User: I want to learn what makes a binder good against one target, the pyridoxamine 5'-phosphate oxidase N-terminal domain-containing protein from Alphaproteobacteria. The binder is a 77-residue minibinder. Here are the sequences.
Target: MLPDDISFVTDEAGLRALHLAPMSRASDKVLSRLDQHCRDILALSPFCVISTQGPDGADVSPRGDPPGFVAVLDDTHLLLPDRVGNNRLDNFANLLANPAIGMLFLVPGMGETLRINGTAQITDDARLLEPLTMQRRAPKIGLLIEVKEAFLHCSKALVRSDLWNPDKRIDRSILASYTQMLTDHVAGITLEESERQARIMAERGLY
Starting binder: SLEEKLEELEKILEELAESKDPHEVEIKFYKIVREFQNELVDYSSKNDDGSGLELLFKKMKISNEFWERYYEKKEKQ

Backbone model:
Amino acid sequence: MLPDDISFVTDEAGLRALHLAPMSRASDKVLSRLDQHCRDILALSPFCVISTQGPDGADVSPRGDPPGFVAVLDDTHLLLPDRVGNNRLDNFANLLANPAIGMLFLVPGMGETLRINGTAQITDDARLLEPLTMQRRAPKIGLLIEVKEAFLHCSKALVRSDLWNPDKRIDRSILASYTQMLTDHVAGITLEESERQARIMAERGLY
Amino acid sequence: SLEEKLEELEKILEELAESKDPHEVEIKFYKIVREFQNELVDYSSKNDDGSGLELLFKKMKISNEFWERYYEKKEKQ
Repeated sequence: MLPDDISFVTDEAGLRALHLAPMSRASDKVLSRLDQHCRDILALSPFCVISTQGPDGADVSPRGDPPGFVAVLDDTHLLLPDRVGNNRLDNFANLLANPAIGMLFLVPGMGETLRINGTAQITDDARLLEPLTMQRRAPKIGLLIEVKEAFLHCSKALVRSDLWNPDKRIDRSILASYTQMLTDHVAGITLEESERQARIMAERGLY
Repeated sequence: SLEEKLEELEKILEELAESKDPHEVEIKFYKIVREFQNELVDYSSKNDDGSGLELLFKKMKISNEFWERYYEKKEKQ
């Protein structure tokens, strides 16, 4: 049970009193177009997180492929393919109501991250999607993103977490298997059925 | 020409896909593909006639075929 009378910061003055208000001149340099550094990072990135917001709230999901998977079409447009396992109706429903999208790109070994904010439109246009074919499967949809802001985020979070240190890798078996977690989260599913479904998905592969 | 550079890139990546040295793949793929991608994006940003997008899409297809071949071989080993 949370304590009663939790104190909250409710305005900009409260943030400034704690030295937490953003100082745009002293903060990250924000670009309105992708420069060469942004393009170099995008070409090396195998992973990003996207965020969307709609009437039912925020949603966040991972996206990953071999490095450079987010196509850079010009200095203000990106194309993000949708793959099997990425079909999050919450993100797509959010984008239909509110096209605002946030993106955070990771490059293994790099402490800084690339942040891109902009708008996304859902496309099924084969001219855009066919070139992104993997294992003879073109994505059925993708996100066409117009870049509004691009900037680096400092490395402190990744340095503090030591995220890229291979010695921090856990033995996955210290945690319950995904199939065991699913039997606990989904009413009526048995471990046997959960494992059968996992084998079917594994046989499908990554595309 | 950019088209000629794309053909050369495809040949280099075909050879690189057969590499058994993951460090070689990391160094050569990222250096060669990254530098060429920047040239293509610069061209596409300055030319609105669609020719830059065609080259970018061709590069994307070449890159994806490289990763498919590389991962297919690695799984068989």
How does the starting design sit?

Expert: In the model, two binder helices make the contacts. On helix 3, L53, L56, F57 and M60 cover a mostly nonpolar patch of the target: A71 and L73 on strands, L128 at a helix end, and P131 and L132 in a loop. Further along the same helix, N64 and E68 meet the loop at M134 and Q135, with E68 also hydrogen-bonding to the backbone of Q135, while W67 and Y71 rest on P66 and P67. Helix 2 covers a more polar edge. Its Y30 touches L44 and P67, R34 lies against D40, N38 hydrogen-bonds to R39 and D40, V41 touches R39, V72 and D74, and D42 forms a salt bridge with R39. S44 and S45 hydrogen-bond to the backbone of L73 and D75. All of this is computed, structures and outcomes alike, so experiments could tell a different story. I'll call the best design so far the parent; each round changes the parent.

User: Start on helix 3 with M60A. Would that variant bind the target better or worse than the parent?

Expert: Worse than the parent, and by a large margin, in the predictions. M60 lies against the target's A71 and L132. With alanine there, the model settles on no reliable pose, so there are no new contacts to compare. A likely reason is size: alanine is much smaller than methionine and covers less nonpolar surface. The parent keeps M60.

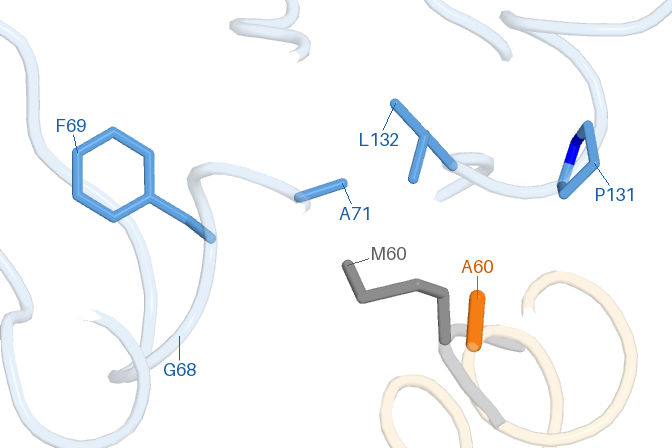
Close-up of M60A, with the old side chain in gray, the new one in orange and target residues including A71, P131 and L132 in blue. In every panel, a dashed line is a polar contact in that particular model; some don't hold up in repeat predictions, and the text doesn't count them.

User: Next is a pair, Y30E/L56D, with one substitution on each contacting helix. Should it be considered a gain-of-binding variant?

Expert: No, it is predicted to lose binding, plainly though not drastically. In the parent, Y30 touches the target's L44 and P67, and L56 touches L73. The variant has no trustworthy modelled pose. Both substitutions put a negative charge where the neighbors are nonpolar, which probably hurts, but the round can't say which one matters more. Neither is carried forward.

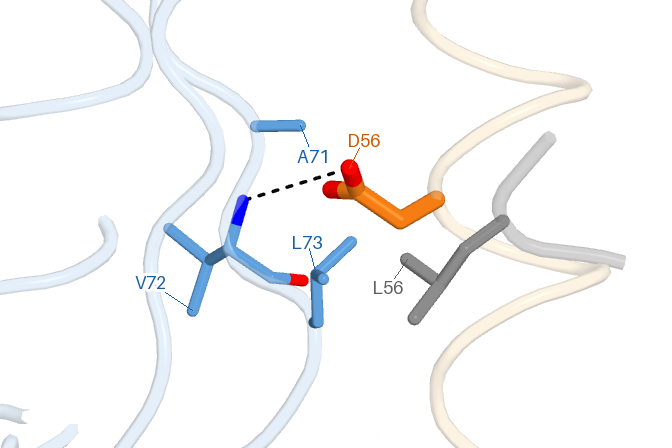
Close-up of L56D, with target residues A71, V72 and L73.

User: Back to position 60, this time with a neighbor: M60I/N64D. Does the pair compromise recognition of the target?

Expert: Yes, recognition is badly compromised by prediction. M60 touches the target's A71 and L132, and N64 sits against M134 in the loop. The pose is again unreliable, so the replacement contacts can't be read. Isoleucine stays nonpolar but has a different shape, while aspartate adds a charge at nearly the same size as asparagine; either could be responsible. The parent is unchanged.

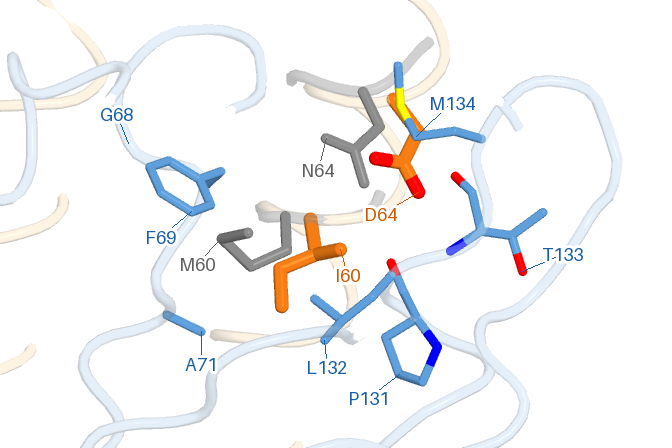
Close-up of M60I/N64D, laid onto the earlier design's pose, with target residues including A71, P131, L132 and M134.

User: Now L53D alone, at the other end of the helix 3 contact strip. How would you describe its impact on binding?

Expert: Negative, most likely, and clearly so. L53 rests against L73 on a target strand, and the aspartate variant gives no dependable pose. Swapping a nonpolar side chain for a charged one beside a leucine is a plausible cause, since the charge would lose contact with water and gain no partner there. L53 stays in the parent.

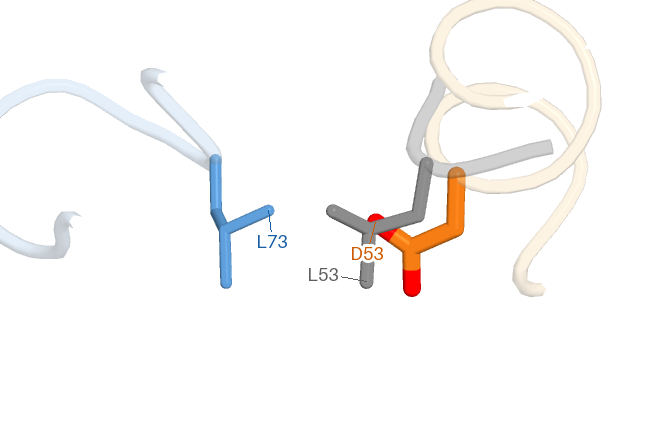
Close-up of L53D, with target residue L73.

User: Over to helix 2 and V41N/S45H. True or false: this variant would outperform the parent in binding the target.

Expert: False, the two would roughly tie, according to the predictions. V41 touches R39, V72 and D74; N41 keeps only R39. S45 hydrogen-bonds to the backbone of D75, and H45 has no lasting contact. N38 also trades its bonds to R39 and D40 for one to Q36, D42 loses its salt bridge with R39, and N64 gains a hydrogen bond to the backbone of P131. That much can shift without a predicted cost, which suggests this edge is more tolerant than the nonpolar patch. With no gain, the parent stands.

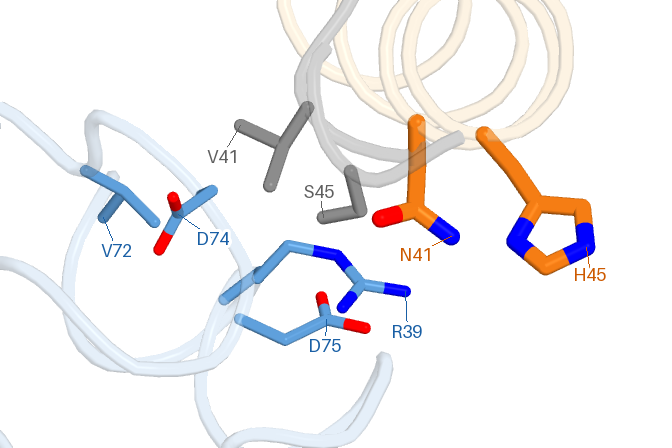
Close-up of V41N/S45H, with target residues R39, V72, D74 and D75.

User: K59Q is on helix 3, but K59 isn't among the contacts you listed. Would the variant bind better or worse than the parent?

Expert: Better than the parent, by prediction, so K59Q is carried forward into a new parent. The contacts don't explain why. Neither K59 nor Q59 holds a steady contact with the target, and elsewhere the model even loses N38's bonds to R39 and D40 and V41's contact with V72. The substitution removes a positive charge, but whether that is the cause remains open.

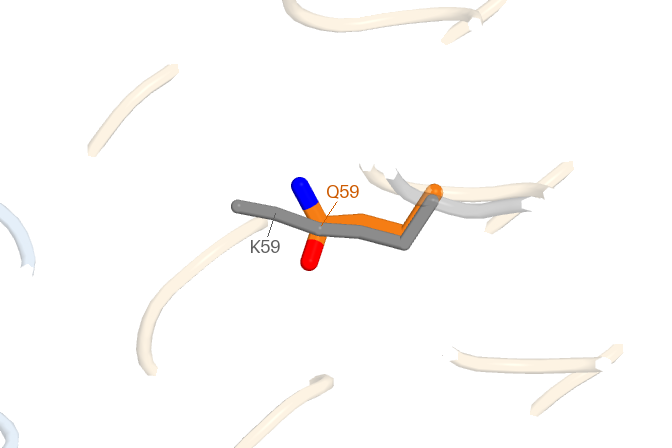
Close-up of K59Q, with no target residue near enough to be drawn.

User: With Q59 in place, take Y30L/V41S on helix 2. Should it be considered a gain-of-binding variant?

Expert: Yes, it is predicted to gain binding, and both substitutions join the parent. In the Q59 parent, Y30 touches A43 and L44, and V41 touches R39. L30 keeps L44, while S41 stays against R39 and adds a hydrogen bond to it. R34 now reaches L44, and N38 regains its bonds to R39 and D40. A small polar side chain beside arginine and a nonpolar one beside leucine are sensible matches, though the round doesn't separate their effects.

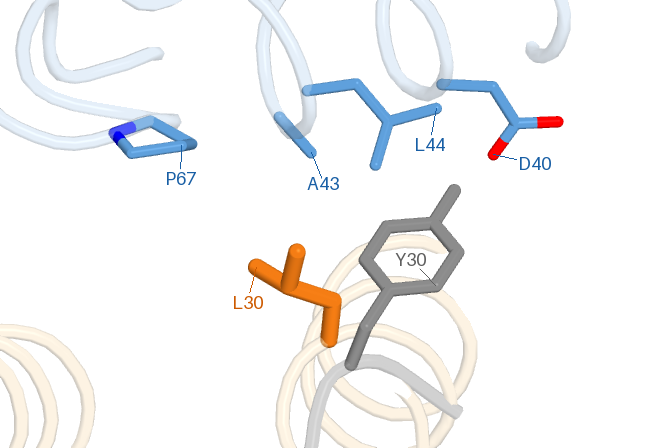
Close-up of Y30L, with target residues D40, A43, L44 and P67.

User: Then N38L/F57A, one substitution on each helix. Does it compromise recognition of the target?

Expert: Yes, severely, in the model's view. N38 touches Q36 and hydrogen-bonds to R39 and D40; L38 keeps only Q36. F57 covers L73, L128 and P131; A57 keeps only P131. R34 also loses L44. Leucine's side chain can't hydrogen-bond, and alanine is far smaller than phenylalanine, so both changes probably cost something, in unknown shares. The parent keeps N38 and F57.

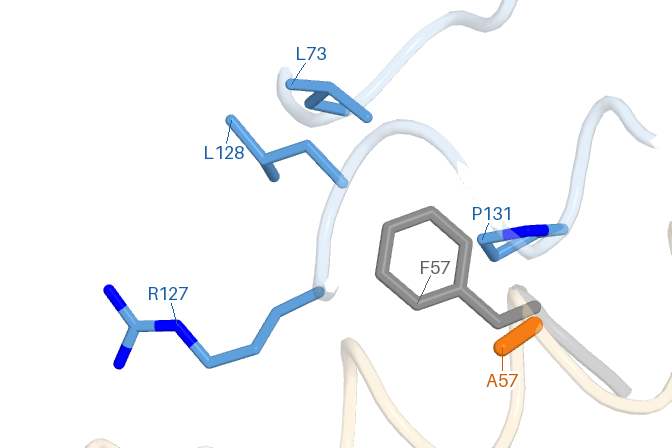
Close-up of F57A, with target residues L73, R127, L128 and P131.

User: What about W67M, near the target's two prolines? How would you describe its impact on binding?

Expert: Negative, most likely, and plainly so. W67 lies against P66 and P67, whereas M67 reaches only P66. L30 picks up P67, but R34 lets go of L44. Methionine is nonpolar too, so the likelier loss is the broad aromatic surface that tryptophan offers to prolines. W67 stays.

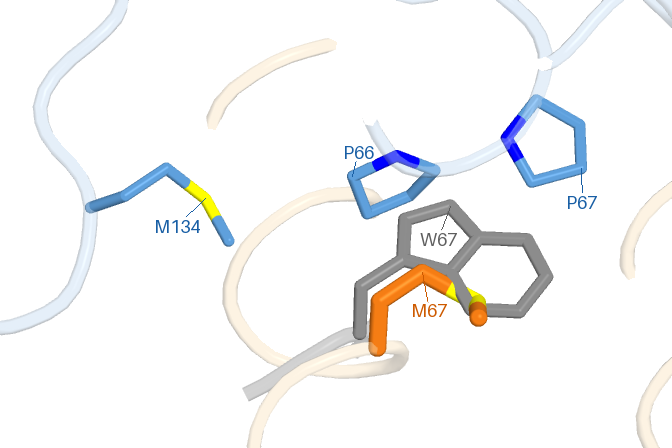
Close-up of W67M, with target residues P66, P67 and M134.

User: L56M looks mild, one nonpolar side chain for another. True or false: it would outperform the parent in binding the target.

Expert: False, it would underperform, and the predicted drop is large. The contacts give no reason: L56 touches L73, and M56 keeps L73 while adding A71. Methionine is longer and more flexible than leucine, so a poorer fit is possible, but the contact list doesn't show one. The parent retains L56.

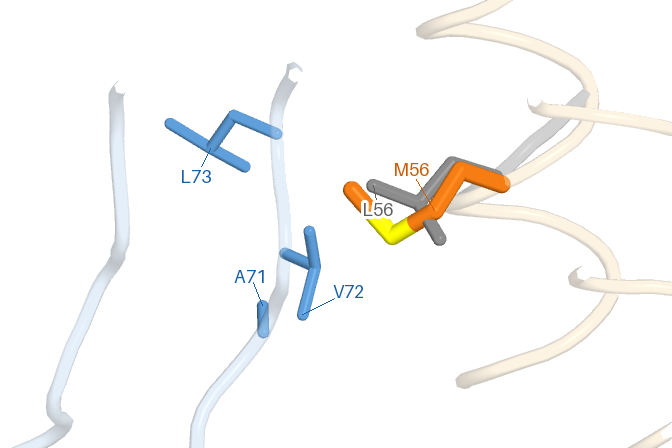
Close-up of L56M, with target residues A71, V72 and L73.

User: Now two adjacent positions change together, W67E/E68L. Would the variant bind better or worse than the parent?

Expert: Worse than the parent, by a wide predicted margin. W67 covers P66 and P67; E67 touches only P66. E68 lies against M134 and Q135 and hydrogen-bonds to the backbone of Q135; L68 keeps Q135 but has no side-chain group to make that bond. R34 and Y71 also lose L44 and P66. The pair removes an aromatic surface and a polar anchor together, so the blame can't be divided. Neither is kept.

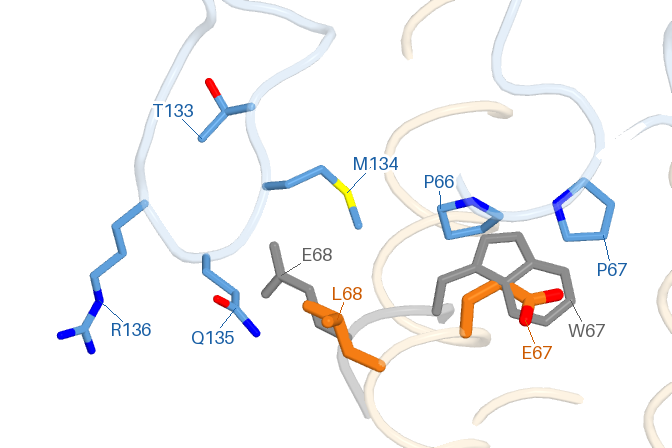
Close-up of W67E/E68L, with target residues including P66, P67, M134 and Q135.

User: F57Y/Y71F adds a hydroxyl at one aromatic position and removes one at another. Should it be considered a gain-of-binding variant?

Expert: No, it is predicted to lose binding heavily. F57 touches L73, L128 and P131. Y57 keeps L128 and P131 and gains a hydrogen bond to the backbone of L128, but drops L73. F71 still rests on P66, as Y71 does. One inference is that a polar hydroxyl suits the nonpolar surroundings of position 57 poorly, even with a hydrogen bond, but Y71F may contribute too. The parent is unchanged.

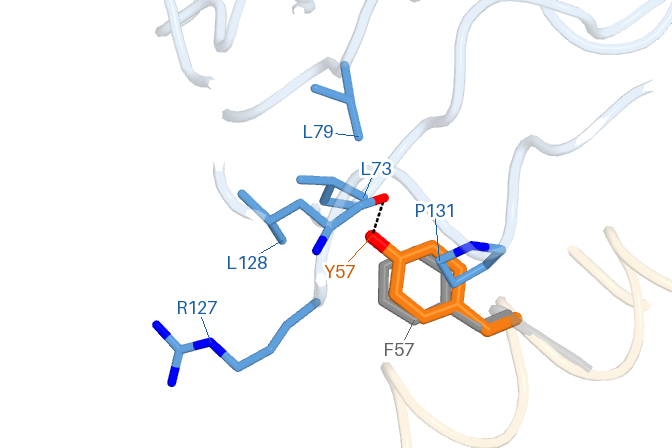
Close-up of F57Y, with target residues including L73, L128 and P131.

User: Stay at that position, with F57E on its own. Does it compromise recognition of the target?

Expert: Yes, recognition is strongly compromised by prediction. E57 retains P131 but loses L73 and L128, and nearby M60 lets go of A71 and L132. A charged side chain is a poor match for this nonpolar patch, which probably explains much of the drop. F57 remains in the parent.

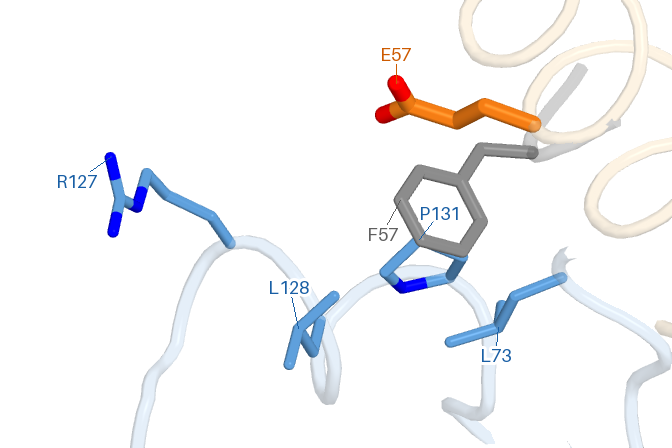
Close-up of F57E, with target residues L73, R127, L128 and P131.

User: Further along helix 3, consider N64E/Y71F. How would you describe its impact on binding?

Expert: Negative, most likely, and large. In the current parent, N64's side chain hydrogen-bonds to the backbone of P131 and T133 and rests against M134, while Y71 touches P66. The variant has no pose solid enough to read. Glutamate is longer than asparagine and charged, so it may not replace those bonds, but Y71F changes in the same round and could share the blame. Both original residues stay.

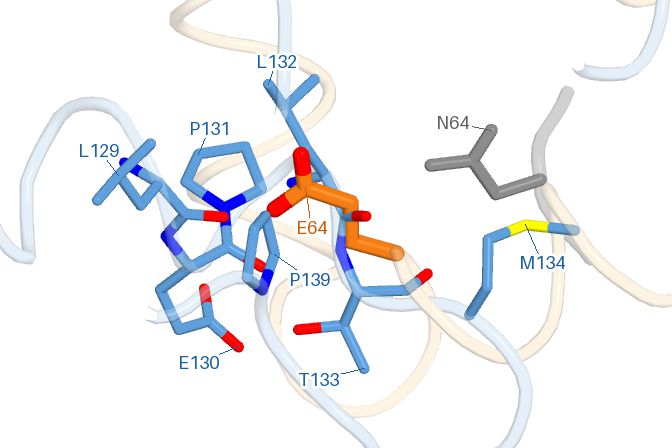
Close-up of N64E, laid onto the earlier design's pose, with target residues including P131, T133 and M134.

User: Next, S41Q/W67A revisits one position on each helix. True or false: this variant would outperform the parent in binding the target.

Expert: False, it would underperform, plainly, in the predictions. S41 touches R39 and hydrogen-bonds to it; Q41 keeps the touch without the bond. W67 covers P66 and P67; A67 keeps only P66. L30 gains P67 and Y71 finds L206, but Y71 gives up P66 and R34 loses L44. The small alanine probably leaves the prolines less covered, though S41Q may matter as well. The parent keeps S41 and W67.

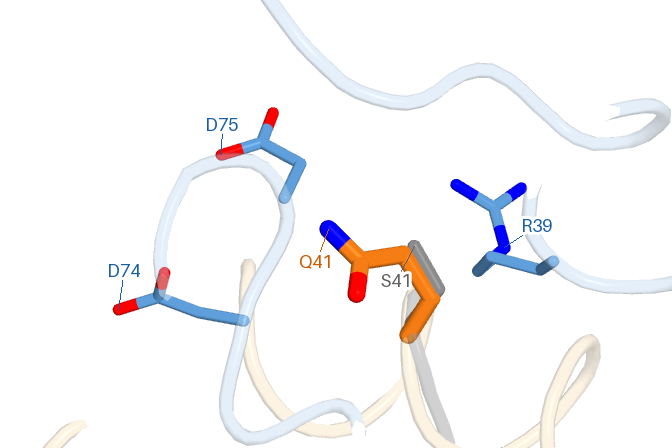
Close-up of S41Q, with target residues R39, D74 and D75.

User: R34M/K61R puts one substitution on each helix. Would the variant bind better or worse than the parent?

Expert: Better than the parent, by prediction, so M34 and R61 are both carried forward. R34 touches L44; M34 touches L44 and D40. K61 has only a faint contact with P131, whereas R61 lies against P131 and forms a salt bridge with E130. Opposite charges make the R61 contact easy to rationalize, and a nonpolar methionine suits L44, but the two effects aren't separated.

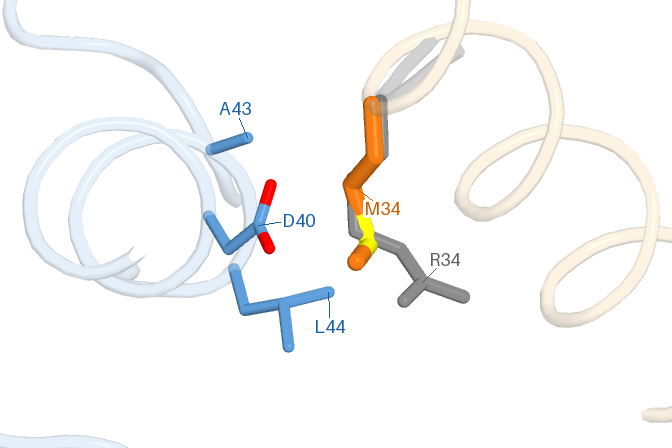
Close-up of R34M, with target residues D40, A43 and L44.

User: On that new parent, try F57L/W67M. Should it be considered a gain-of-binding variant?

Expert: No, it is predicted to lose binding by a large margin. F57 touches L128 and P131 here, and L57 keeps only P131. W67 covers P66 and P67, and M67 keeps P66 alone. L30 gains P67, but N64 loses its hydrogen bond to the backbone of P131. Both substitutions stay nonpolar yet give up an aromatic ring, which is the likeliest shared fault. The parent holds.

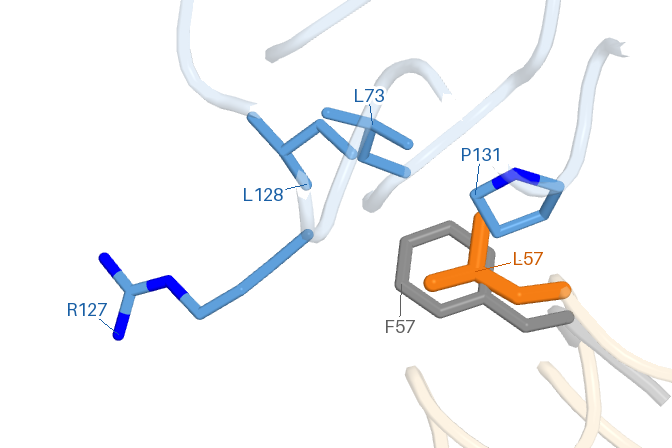
Close-up of F57L, with target residues L73, R127, L128 and P131.

User: So which design ends up best, and how does it compare with the start?

Expert: The best is the parent from the R34M/K61R round. It carries Y30L, R34M, V41S, K59Q and K61R, and is predicted to bind far better than the starting design, with a confidently modelled interface.
Final binder: SLEEKLEELEKILEELAESKDPHEVEIKFLKIVMEFQNELSDYSSKNDDGSGLELLFKQMRISNEFWERYYEKKEKQ

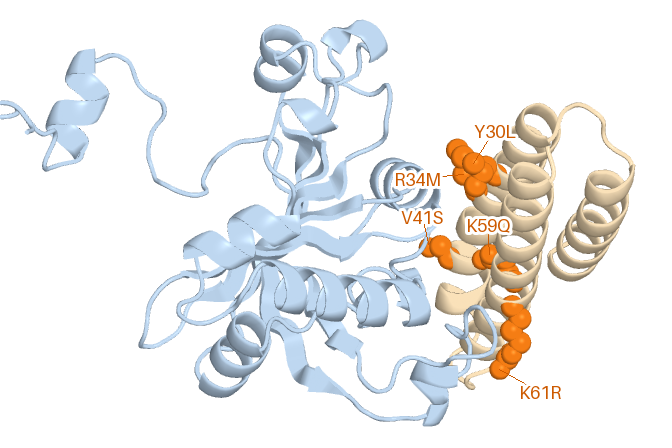
The whole final complex, with the target in pale blue, the binder in pale orange and the side chains that differ from the start as orange spheres.

User: What does this target want from a binder, then?

Expert: The predictions favor a nonpolar strip on helix 3 facing A71, L73, L128, P131 and L132. Keep leucine at 53 and 56: L53D and even L56M lose when tried alone. Keep methionine at 60, where alanine alone fails badly. Keep phenylalanine at 57, where glutamate alone does the same; alanine, tyrosine and leucine also lose there, though each comes with a second substitution.

Beside P66 and P67, favor tryptophan at 67. Methionine alone is worse, and alanine and glutamate lose in pairs. At the loop, N64 and E68 are worth keeping for their hydrogen bonds to the target's backbone, but their replacements are only tested alongside other changes. The same doubt covers Y71, whose swap to phenylalanine appears only in losing pairs.

Helix 2 wants a mix: nonpolar side chains at 30 and 34 near L44, and polar ones at 38 and 41 near R39 and D40. L30, M34 and S41 all arrive in winning pairs, as does R61 opposite E130, so their individual worth is unproven. Q59 helps alone, for reasons the contacts don't show.

Above all, avoid placing acidic side chains against the nonpolar patch or trimming its large side chains. And don't judge by contact count alone: L56M gains a contact and still loses.